# A nanobody against a winged helix-turn-helix regulator

The target is a winged helix-turn-helix transcriptional regulator from Hyphomicrobiales, or possibly one domain of it: MDEIDPNLFRSQCVLTKSRRAARSVSRHFGRLIKPHGVTPSQASLLFALYGSEAASVSELADGMAIERSALTRNLRLLEESGLVEAQIGGRGGAKAYRLSSIGQAKLMEMVPLWHKAQDALRAKIGEDQWRQMQATLALLADL

The starting binder is a nanobody: DVQLQASGGGSVQAGGSLRLSCVASQNIAFISDLGWYRQVPGSQRERVALIVGDVAHYAGSVEGRFTISRDNAKNSIYLQMNNLKPEDSAVYYCRARDFLSYWGQGTQVTVSS

Co-folded model of the target and the binder:
């Protein structure tokens, strides 16, 4: 078996690069979200539930490509904080979640901050790179 | 919530063409991730084509033969399939994705030798 080239790991490891990028983007959004008492992961779940009927764990996992254990933990924390509500015995018998009235209000406070964070990142990256980045991210979400 | 209705499937001889359509219940101009997937019984659903904004991407097996497009005015997503082969036979599904995935009901494509 050939020796593994350490330069390949340093220069081309998509696992390391994607995790570093995700953490950097999370800090970028997190600086604006932190005063609202939610993590970037939790904020993403609130946005996913906005304007929709209740979503099951399976629907959220499929749509957001989140591991079920992490998703379940975050949904439970949001439920304990009163931001989401569980709907037991819903469609197909699956547990589903929706925004509470308090959760909806908190999300509305964060919408302008989301726009600000999105716009700042888009301006920094440029329109062509933004478009290509969005397409590449969509491909990676379906591995 | 977005509801999708797929159509345009059917039977065709190898080398033929079909155009799949997928009509959304709501304005798709605000949905960036639109795609076509296919599934053969006993296999996982596979991505055939993806359009994000105006950037299209294709599975290697269909590149050069299939074209995905969107018509925001008609709330529609299309898949033009040319030079069809028997291995393209499958149920084809459209998907729209924001924070959640919305799937069409599927349309059967059967390509005979």
């Amino acid at each position: 078996m050939d020796e593994i080239d350490p330069n390949l790991f340093r220069s081309q490891c998509v696992l390391t690069k994607s995790r570093r990028a995700a953490r950097s983007v999370s800090r970028h959004f997190g600086r604006l979200i932190k005063p609202h008492g939610v993590t970037p992961s939790q904020a993403s779940l609130l946005f996913a539930l906005y304007g929709s009927e209740a979503a099951s764990v399976s629907e959220l996992a499929d749509g957001m490509a989140i591991e079920r254990s992490a998703l379940t933990r975050n949904l439970r924390l949001l439920e304990e904080s009163g931001l989401v509500e569980a709907q037991i015995g819903g469609r197909g018998g699956a547990k589903a979640y929706r925004l509470s009235s308090i959760g909806q209000a908190k999300l509305m406070e964060m919408v302008p901050l989301w726009h600000k964070a999105q716009d700042a990142l888009r301006a920094k990256i440029g329109e062509d790179q933004w478009r290509q980045m969005q397409a590449t991210l969509a491909l990676l979400a379906d591995l | 919530d977005v509801q999708l209705q797929a159509s345009g499937g059917g039977s065709v001889q190898a080398g033929g063409s079909l155009r799949l359509s997928c009509v959304a219940s709501q304005n798709i101009a605000f949905i960036s991730d639109l795609g076509w997937y296919r599934q053969v019984p006993g296999s996982q659903r596979e991505r055939v084509a993806l359009i994000v904004g105006d950037v299209a991407h294709y599975a290697g097996s269909v590149e050069g033969r299939f074209t995905i497009s969107r018509d925001n005015a008609k709330n529609s997503i299309y898949l033009q399939m040319n030079n069809l082969k028997p291995e393209d036979s499958a149920v084809y599904y459209c998907r729209a994705r924001d924070f959640l995935s919305y799937w069409g009901q599927g349309t059967q494509v059967t390509v005979s030798s």

The site includes a helical stretch of the target from Arg131 to Asp142, and a patch from around Ala48 to Met64 that combines helix and loop. Residues are numbered sequentially along each chain, not by an antibody convention. All structures and binding effects here are computed, not measured. Each trial mutates the binder and is compared with the parent sequence, the best design up to that point.

## CDR3 beside the target's Asp62

Is the Ser101Ala variant predicted to bind less well than the parent sequence? No, about as well. This CDR3 serine hydrogen-bonds to the target's Asp62, whereas alanine only grazes Asp62 and Gly63. The bond seems to contribute little, and serine stays.

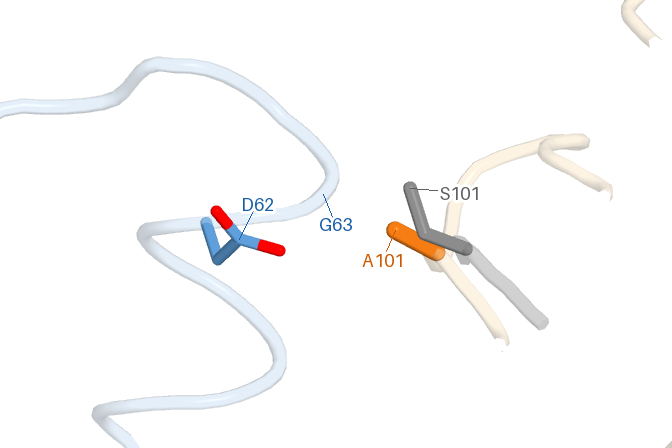
Ser101Ala beside the target's Asp62 and Gly63, with the old side chain gray, the new one orange and target residues blue. Dashes in these pictures mark polar contacts in a single prediction; the text follows the consensus of the predictions, so the two can differ.

Should Phe99Asp be considered a downgrade? No, it is predicted to be a lateral move. The CDR3 ring rests on the target's Phe47 and Ala48, while aspartate reaches only Ala48. Elsewhere, the binder's Arg95 and Arg97 gain bonds to the target's Asp62, although Arg97 loses its salt bridge to Asp142. Gains and losses may cancel, and the parent is kept.

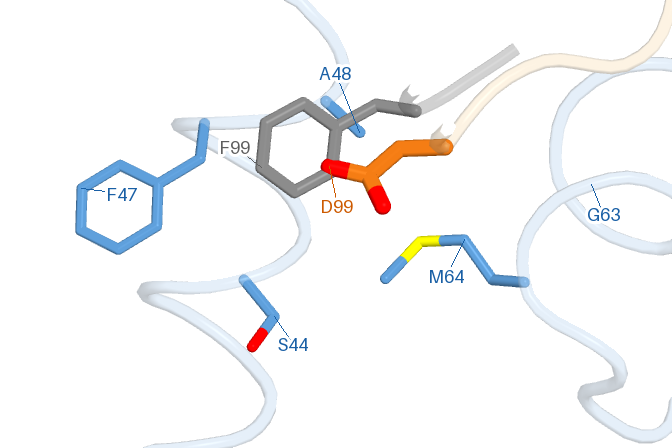
Phe99Asp with the target's Ser44, Phe47, Ala48, Gly63 and Met64.

## CDR2 along the Arg131 helix

Does His57Asn make the binder stickier? Yes, it is predicted to be stickier. Both side chains lie against the target's Leu139, so the contacts do not explain the gain, though the smaller amide may fit more comfortably. Asn57 is carried forward.

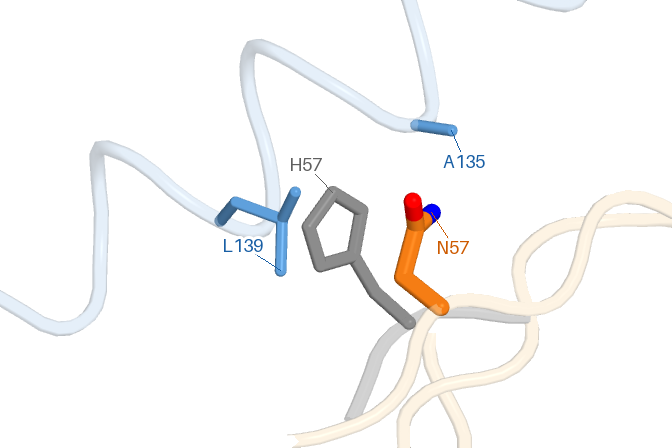
His57Asn near the target's Ala135 and Leu139.

Consider Gly53Phe+Val55Ile. Does it raise, lower or preserve binding? It raises predicted binding. Glycine has no lasting contact, but phenylalanine lies against the target's Arg131 and Gln134, whose long side chains offer carbon surface beneath their polar tips. Isoleucine keeps valine's contacts with Arg131 and Ala135, though not Gln132. The added nonpolar coverage plausibly helps, but neither mutation is tested alone. Both join the parent sequence.

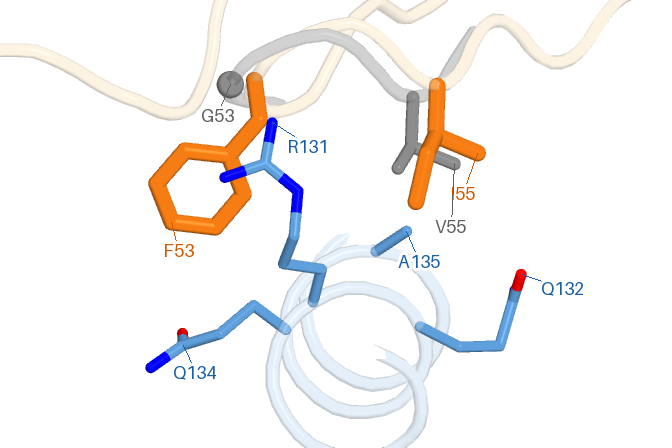
Gly53Phe+Val55Ile against the target's Arg131, Gln132, Gln134 and Ala135.

How would Ile55Val+Asn57His+Asp98Gly change the interaction? It would be expected to weaken it. Valine touches the target's Gln132 in place of Arg131, histidine still meets Leu139, and position 98 in CDR3 has no stable contact either way. The framework's Tyr37 also stops packing against the target's Asp142. The loss fits the earlier advantage of Asn57, but cannot be assigned to one mutation. The parent stands.

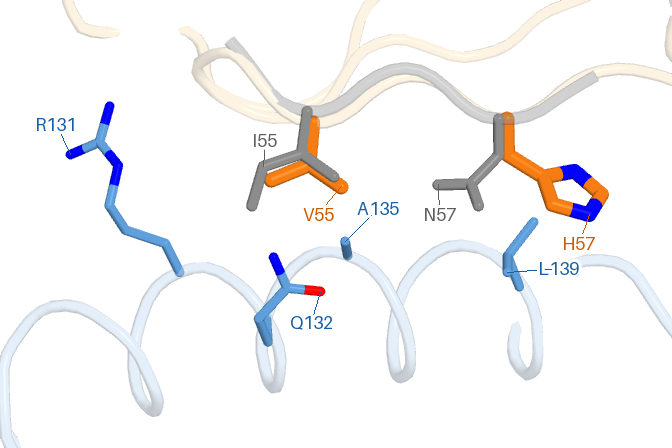
Ile55Val+Asn57His with the target's Arg131, Gln132, Ala135 and Leu139.

Is the Phe53Trp variant predicted to bind less well than the parent? No, just as well. Tryptophan covers the same target residues, Arg131 and Gln134, suggesting that phenylalanine already supplies enough aromatic surface. Phe53 remains.

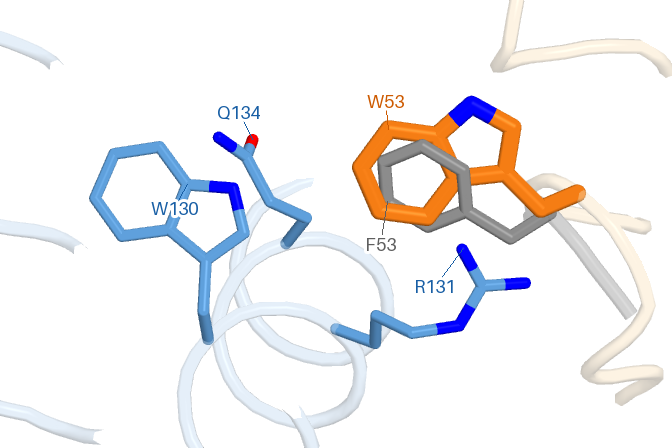
Phe53Trp beside the target's Trp130, Arg131 and Gln134.

Would Leu50Val+Phe53His+Arg95Lys count as a downgrade? Yes, a large one in the prediction. Shortening Leu50 removes its packing on the target's Ala138 and Leu139, and the more polar histidine leaves Gln134 and only brushes Arg131. Lysine preserves the CDR3 salt bridge to the target's Asp142, but the framework's Arg47 loses its own, and Tyr37 loses its packing there. The damage may be shared, and none of these mutations is kept.

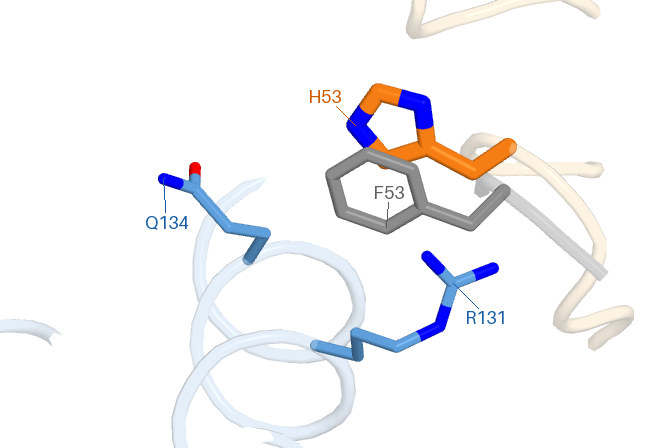
Phe53His near the target's Arg131 and Gln134.

## The CDR3 and CDR1 loops

Does Arg97Trp make the binder stickier? Yes, by prediction it does. In the current parent, this CDR3 arginine forms a salt bridge with the target's Asp142 and a hydrogen bond to the backbone of Ala138. Tryptophan instead bonds to the backbone of Gly63. With the binder's Arg47 and Arg95 available to Asp142, this charge may be dispensable, and a rigid ring with a hydrogen-bond donor may serve better. Trp97 is adopted.

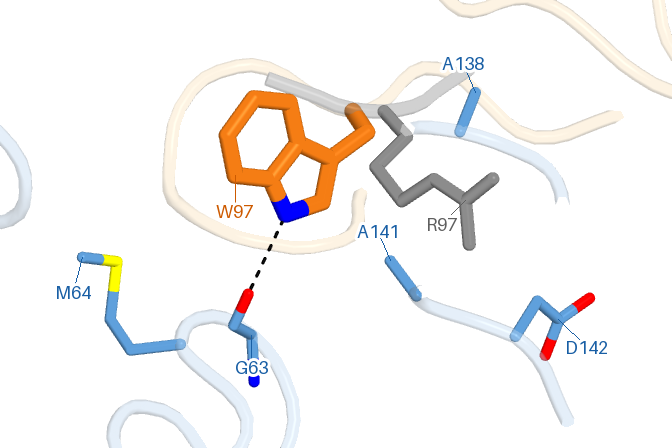
Arg97Trp among the target's Gly63, Met64, Ala138, Ala141 and Asp142.

Consider Phe99Gly. Does it raise, lower or preserve binding? It lowers predicted binding sharply. Phenylalanine now nestles against the target's Ser44, Phe47, Ala48 and Met64, and the glycine variant cannot be placed on the target with confidence. Since aspartate was tolerated in an earlier parent, losing the ring may be only part of the problem, and glycine may also loosen this version of the loop. Phe99 is retained.

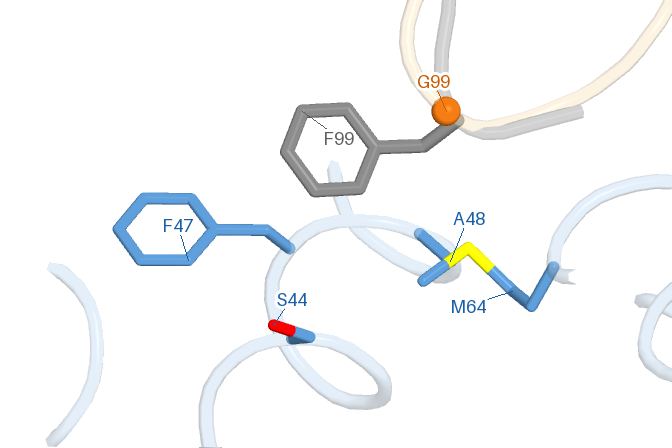
Phe99Gly laid onto the parent's pose, with the target's Ser44, Phe47, Ala48 and Met64.

How would Ala29Ser+Ser101Gln change the interaction? It likely would not change it, according to the model. Position 29 in CDR1 makes no lasting contact with either side chain. Ser101 by now only skims the target's Asp62 and Gly63, and glutamine does the same. The parent is unchanged.

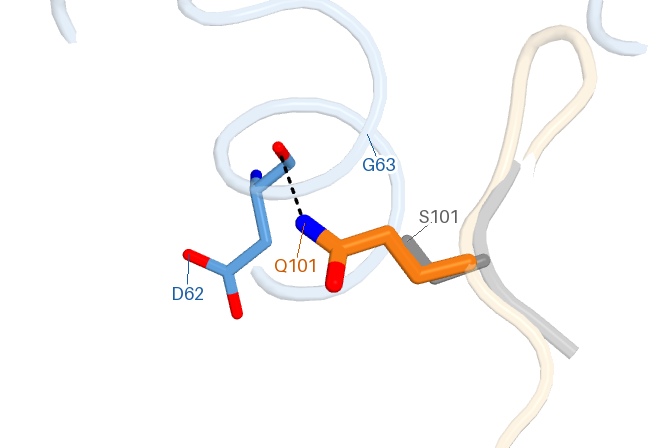
Ser101Gln, from the paired mutation, near the target's Asp62 and Gly63.

Does Ser101Gln alone bind less well than the parent? No, it is predicted to bind equally well. The longer amide could in principle bond to the target's Asp62, but again it makes only glancing contact there and at Gly63. Serine stays.

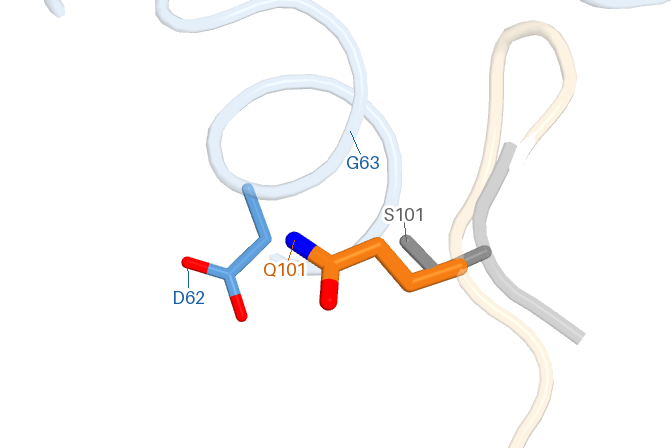
Ser101Gln as a single mutation beside the target's Asp62 and Gly63.

Should Phe30Tyr be regarded as a downgrade? No, the computed result is essentially level. Neither ring at this CDR1 position engages the target consistently, so the added hydroxyl has no evident partner. The binder's Leu100 gains a contact with the target's Ala55, to no clear benefit, and the mutation is dropped.

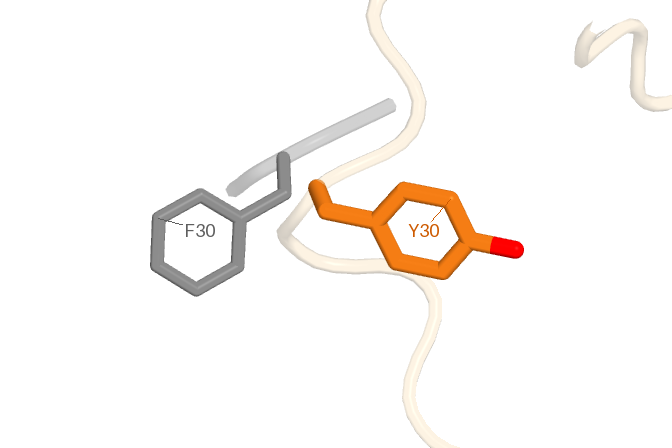
Phe30Tyr, with no target residue close enough to be drawn.

Does Asp98Asn+Phe99Gly+Ser101Gln make the binder stickier? Yes, the model makes it stickier. Position 98 still has no stable contact, and Gly99 trades the ring's packing for a faint touch on the target's Ala48, Gly63 and Met64. Gln101, however, now packs against the target's Asp62 and hydrogen-bonds to it. The binder's Leu100 reaches the target's Ala55, while its Asp1 comes near the similarly charged Glu53.

Alone, Phe99Gly was very costly and Ser101Gln neutral, so the mutations appear to depend on one another. The loop may settle differently, and removing the charge at 98 may ease its approach to an acidic patch, although Asp98Asn is never tested separately. All three are carried forward.

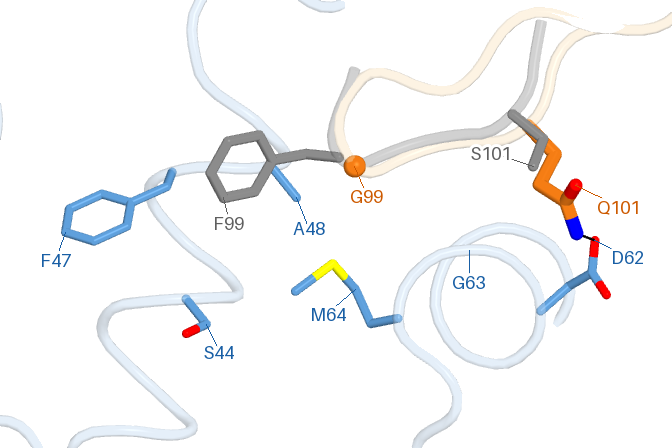
Phe99Gly+Ser101Gln with the target's Ser44, Phe47, Ala48, Asp62, Gly63 and Met64.

## Around the target's Gln134 and Ala138

Consider Val52Ala+Phe53Leu+Asp54Leu. Does it raise, lower or preserve binding? It greatly lowers predicted binding. In the parent's CDR2, Val52 sits on the target's Gln134 and Ala135, Phe53 covers Arg131 and Gln134, and Asp54 forms a salt bridge with Arg131. The variant has no reliable bound pose. Reducing the packing while removing the charge pair probably undermines this loop's grip, though the individual effects are unknown. The parent is kept.

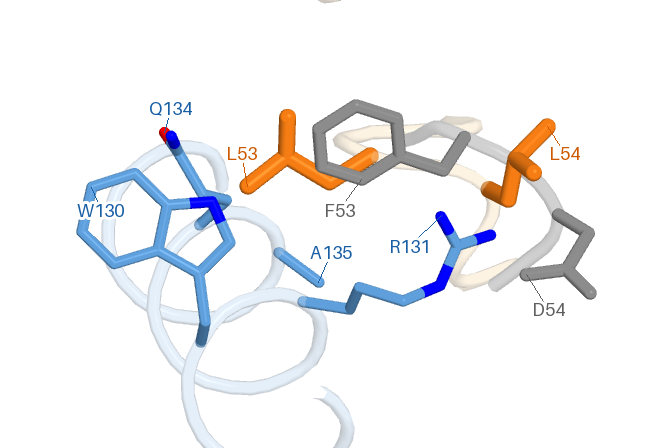
Phe53Leu+Asp54Leu laid onto the parent's pose, with the target's Trp130, Arg131, Gln134 and Ala135.

How would Leu50Arg+Trp97Phe change the interaction? It is predicted to weaken it severely. Arg50 gains a salt bridge to the target's Asp142 and a hydrogen bond to the backbone of Ala138, but loses leucine's contact with Leu139. Phe97 touches the target's Gly63 yet lacks tryptophan's hydrogen-bond donor. The binder's Gln101 also loses its bond to Asp62, and Tyr37 its packing on Asp142. The new polar contacts apparently cannot repay these losses, and both mutations are discarded.

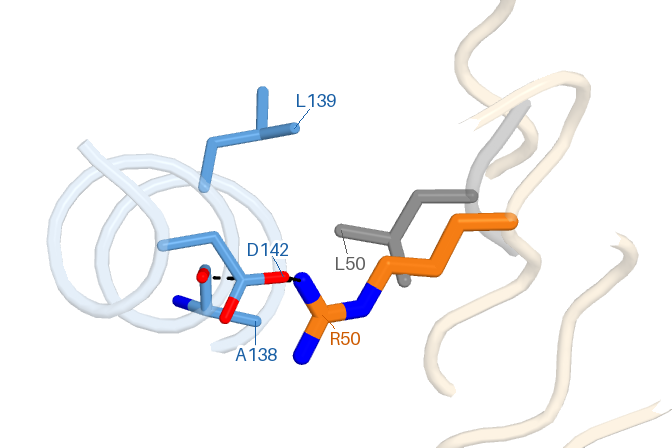
Leu50Arg beside the target's Ala138, Leu139 and Asp142.

Is the Asp33Phe variant expected to bind less well than the parent? Yes, far less well. This CDR1 aspartate only lightly touches the target's Ala138, and with phenylalanine no trustworthy pose emerges. So faint a contact does not explain the loss, but a bulky ring may crowd the helix or disturb the binder's neighboring loops. Asp33 stays.

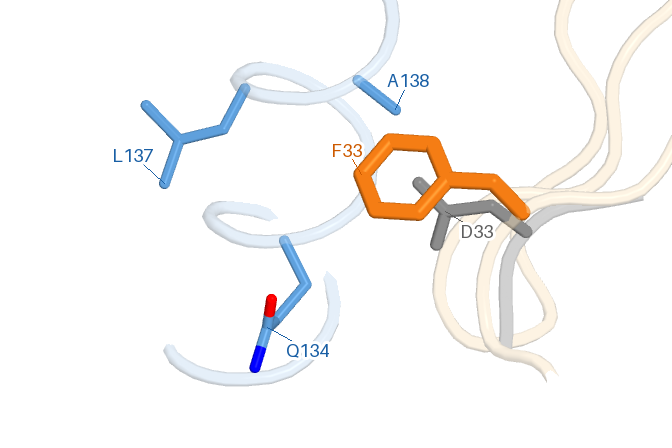
Asp33Phe laid onto the parent's pose, near the target's Gln134, Leu137 and Ala138.

Would Leu50Thr+Val52Glu+Asn57Tyr be a downgrade? Yes, a steep predicted downgrade. Threonine loses leucine's hold on the target's Ala138 and Leu139. Glutamate keeps valine's contacts with Gln134 and Ala135, but brings a charge with no evident partner. Tyrosine retains Leu139, adds Ala135 and hydrogen-bonds to Gln132, without rescuing the variant. Every replacement of Leu50 accompanies a large loss, though always alongside other mutations. The parent stands.

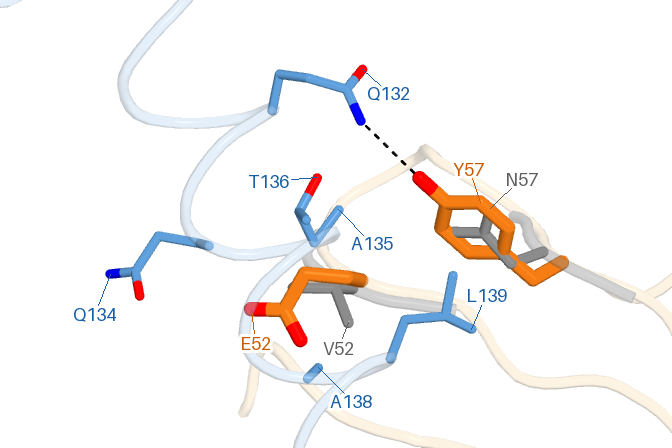
Val52Glu+Asn57Tyr along the target's Gln132, Gln134, Ala135, Thr136, Ala138 and Leu139.

## What this target wants

The best design overall carries Gly53Phe+Val55Ile+His57Asn+Arg97Trp+Asp98Asn+Phe99Gly+Ser101Gln. It has a confidently modelled interface and is predicted to bind far better than the starting nanobody.

Its sequence is: DVQLQASGGGSVQAGGSLRLSCVASQNIAFISDLGWYRQVPGSQRERVALIVFDIANYAGSVEGRFTISRDNAKNSIYLQMNNLKPEDSAVYYCRAWNGLQYWGQGTQVTVSS

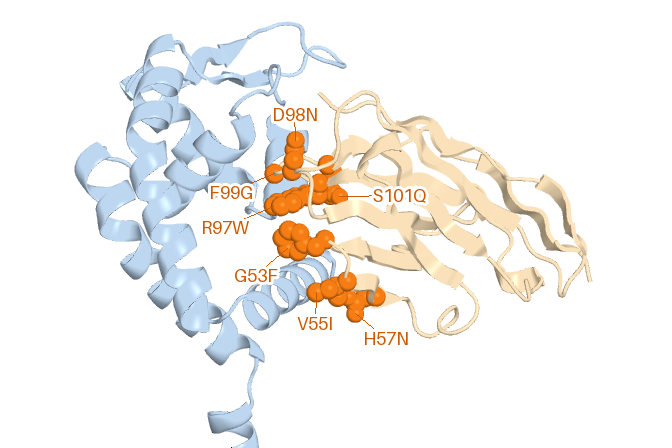
The final complex, with the target pale blue, the binder pale orange and side chains that differ from the start as orange spheres.

Along the target's Arg131 to Leu139, the predictions favor a largely nonpolar CDR2 surface: Leu50, Val52, Ile55 and either phenylalanine or tryptophan at 53, with asparagine preferred to histidine at 57. Polar partners flank this surface, with the binder's Asp54 meeting the target's Arg131, and its Tyr37 and Arg47 meeting Asp142.

On the other patch, they favor the binder's Trp97 bonding to the backbone of Gly63, Leu100 resting on Ala55 and Leu60, and Gln101 reaching Asp62. Gly99 is favored only in the company of Asn98 and Gln101, so this loop is best judged as a unit.

The predictions argue against a bulky ring at binder position 33 and against introducing Gly99 alone. With less certainty, because the mutations come in groups, they also discourage shortening or charging Leu50 and stripping packing or the Asp54 charge from CDR2. Extra hydrogen bonds and salt bridges do not appear to make up for lost fit against the helix.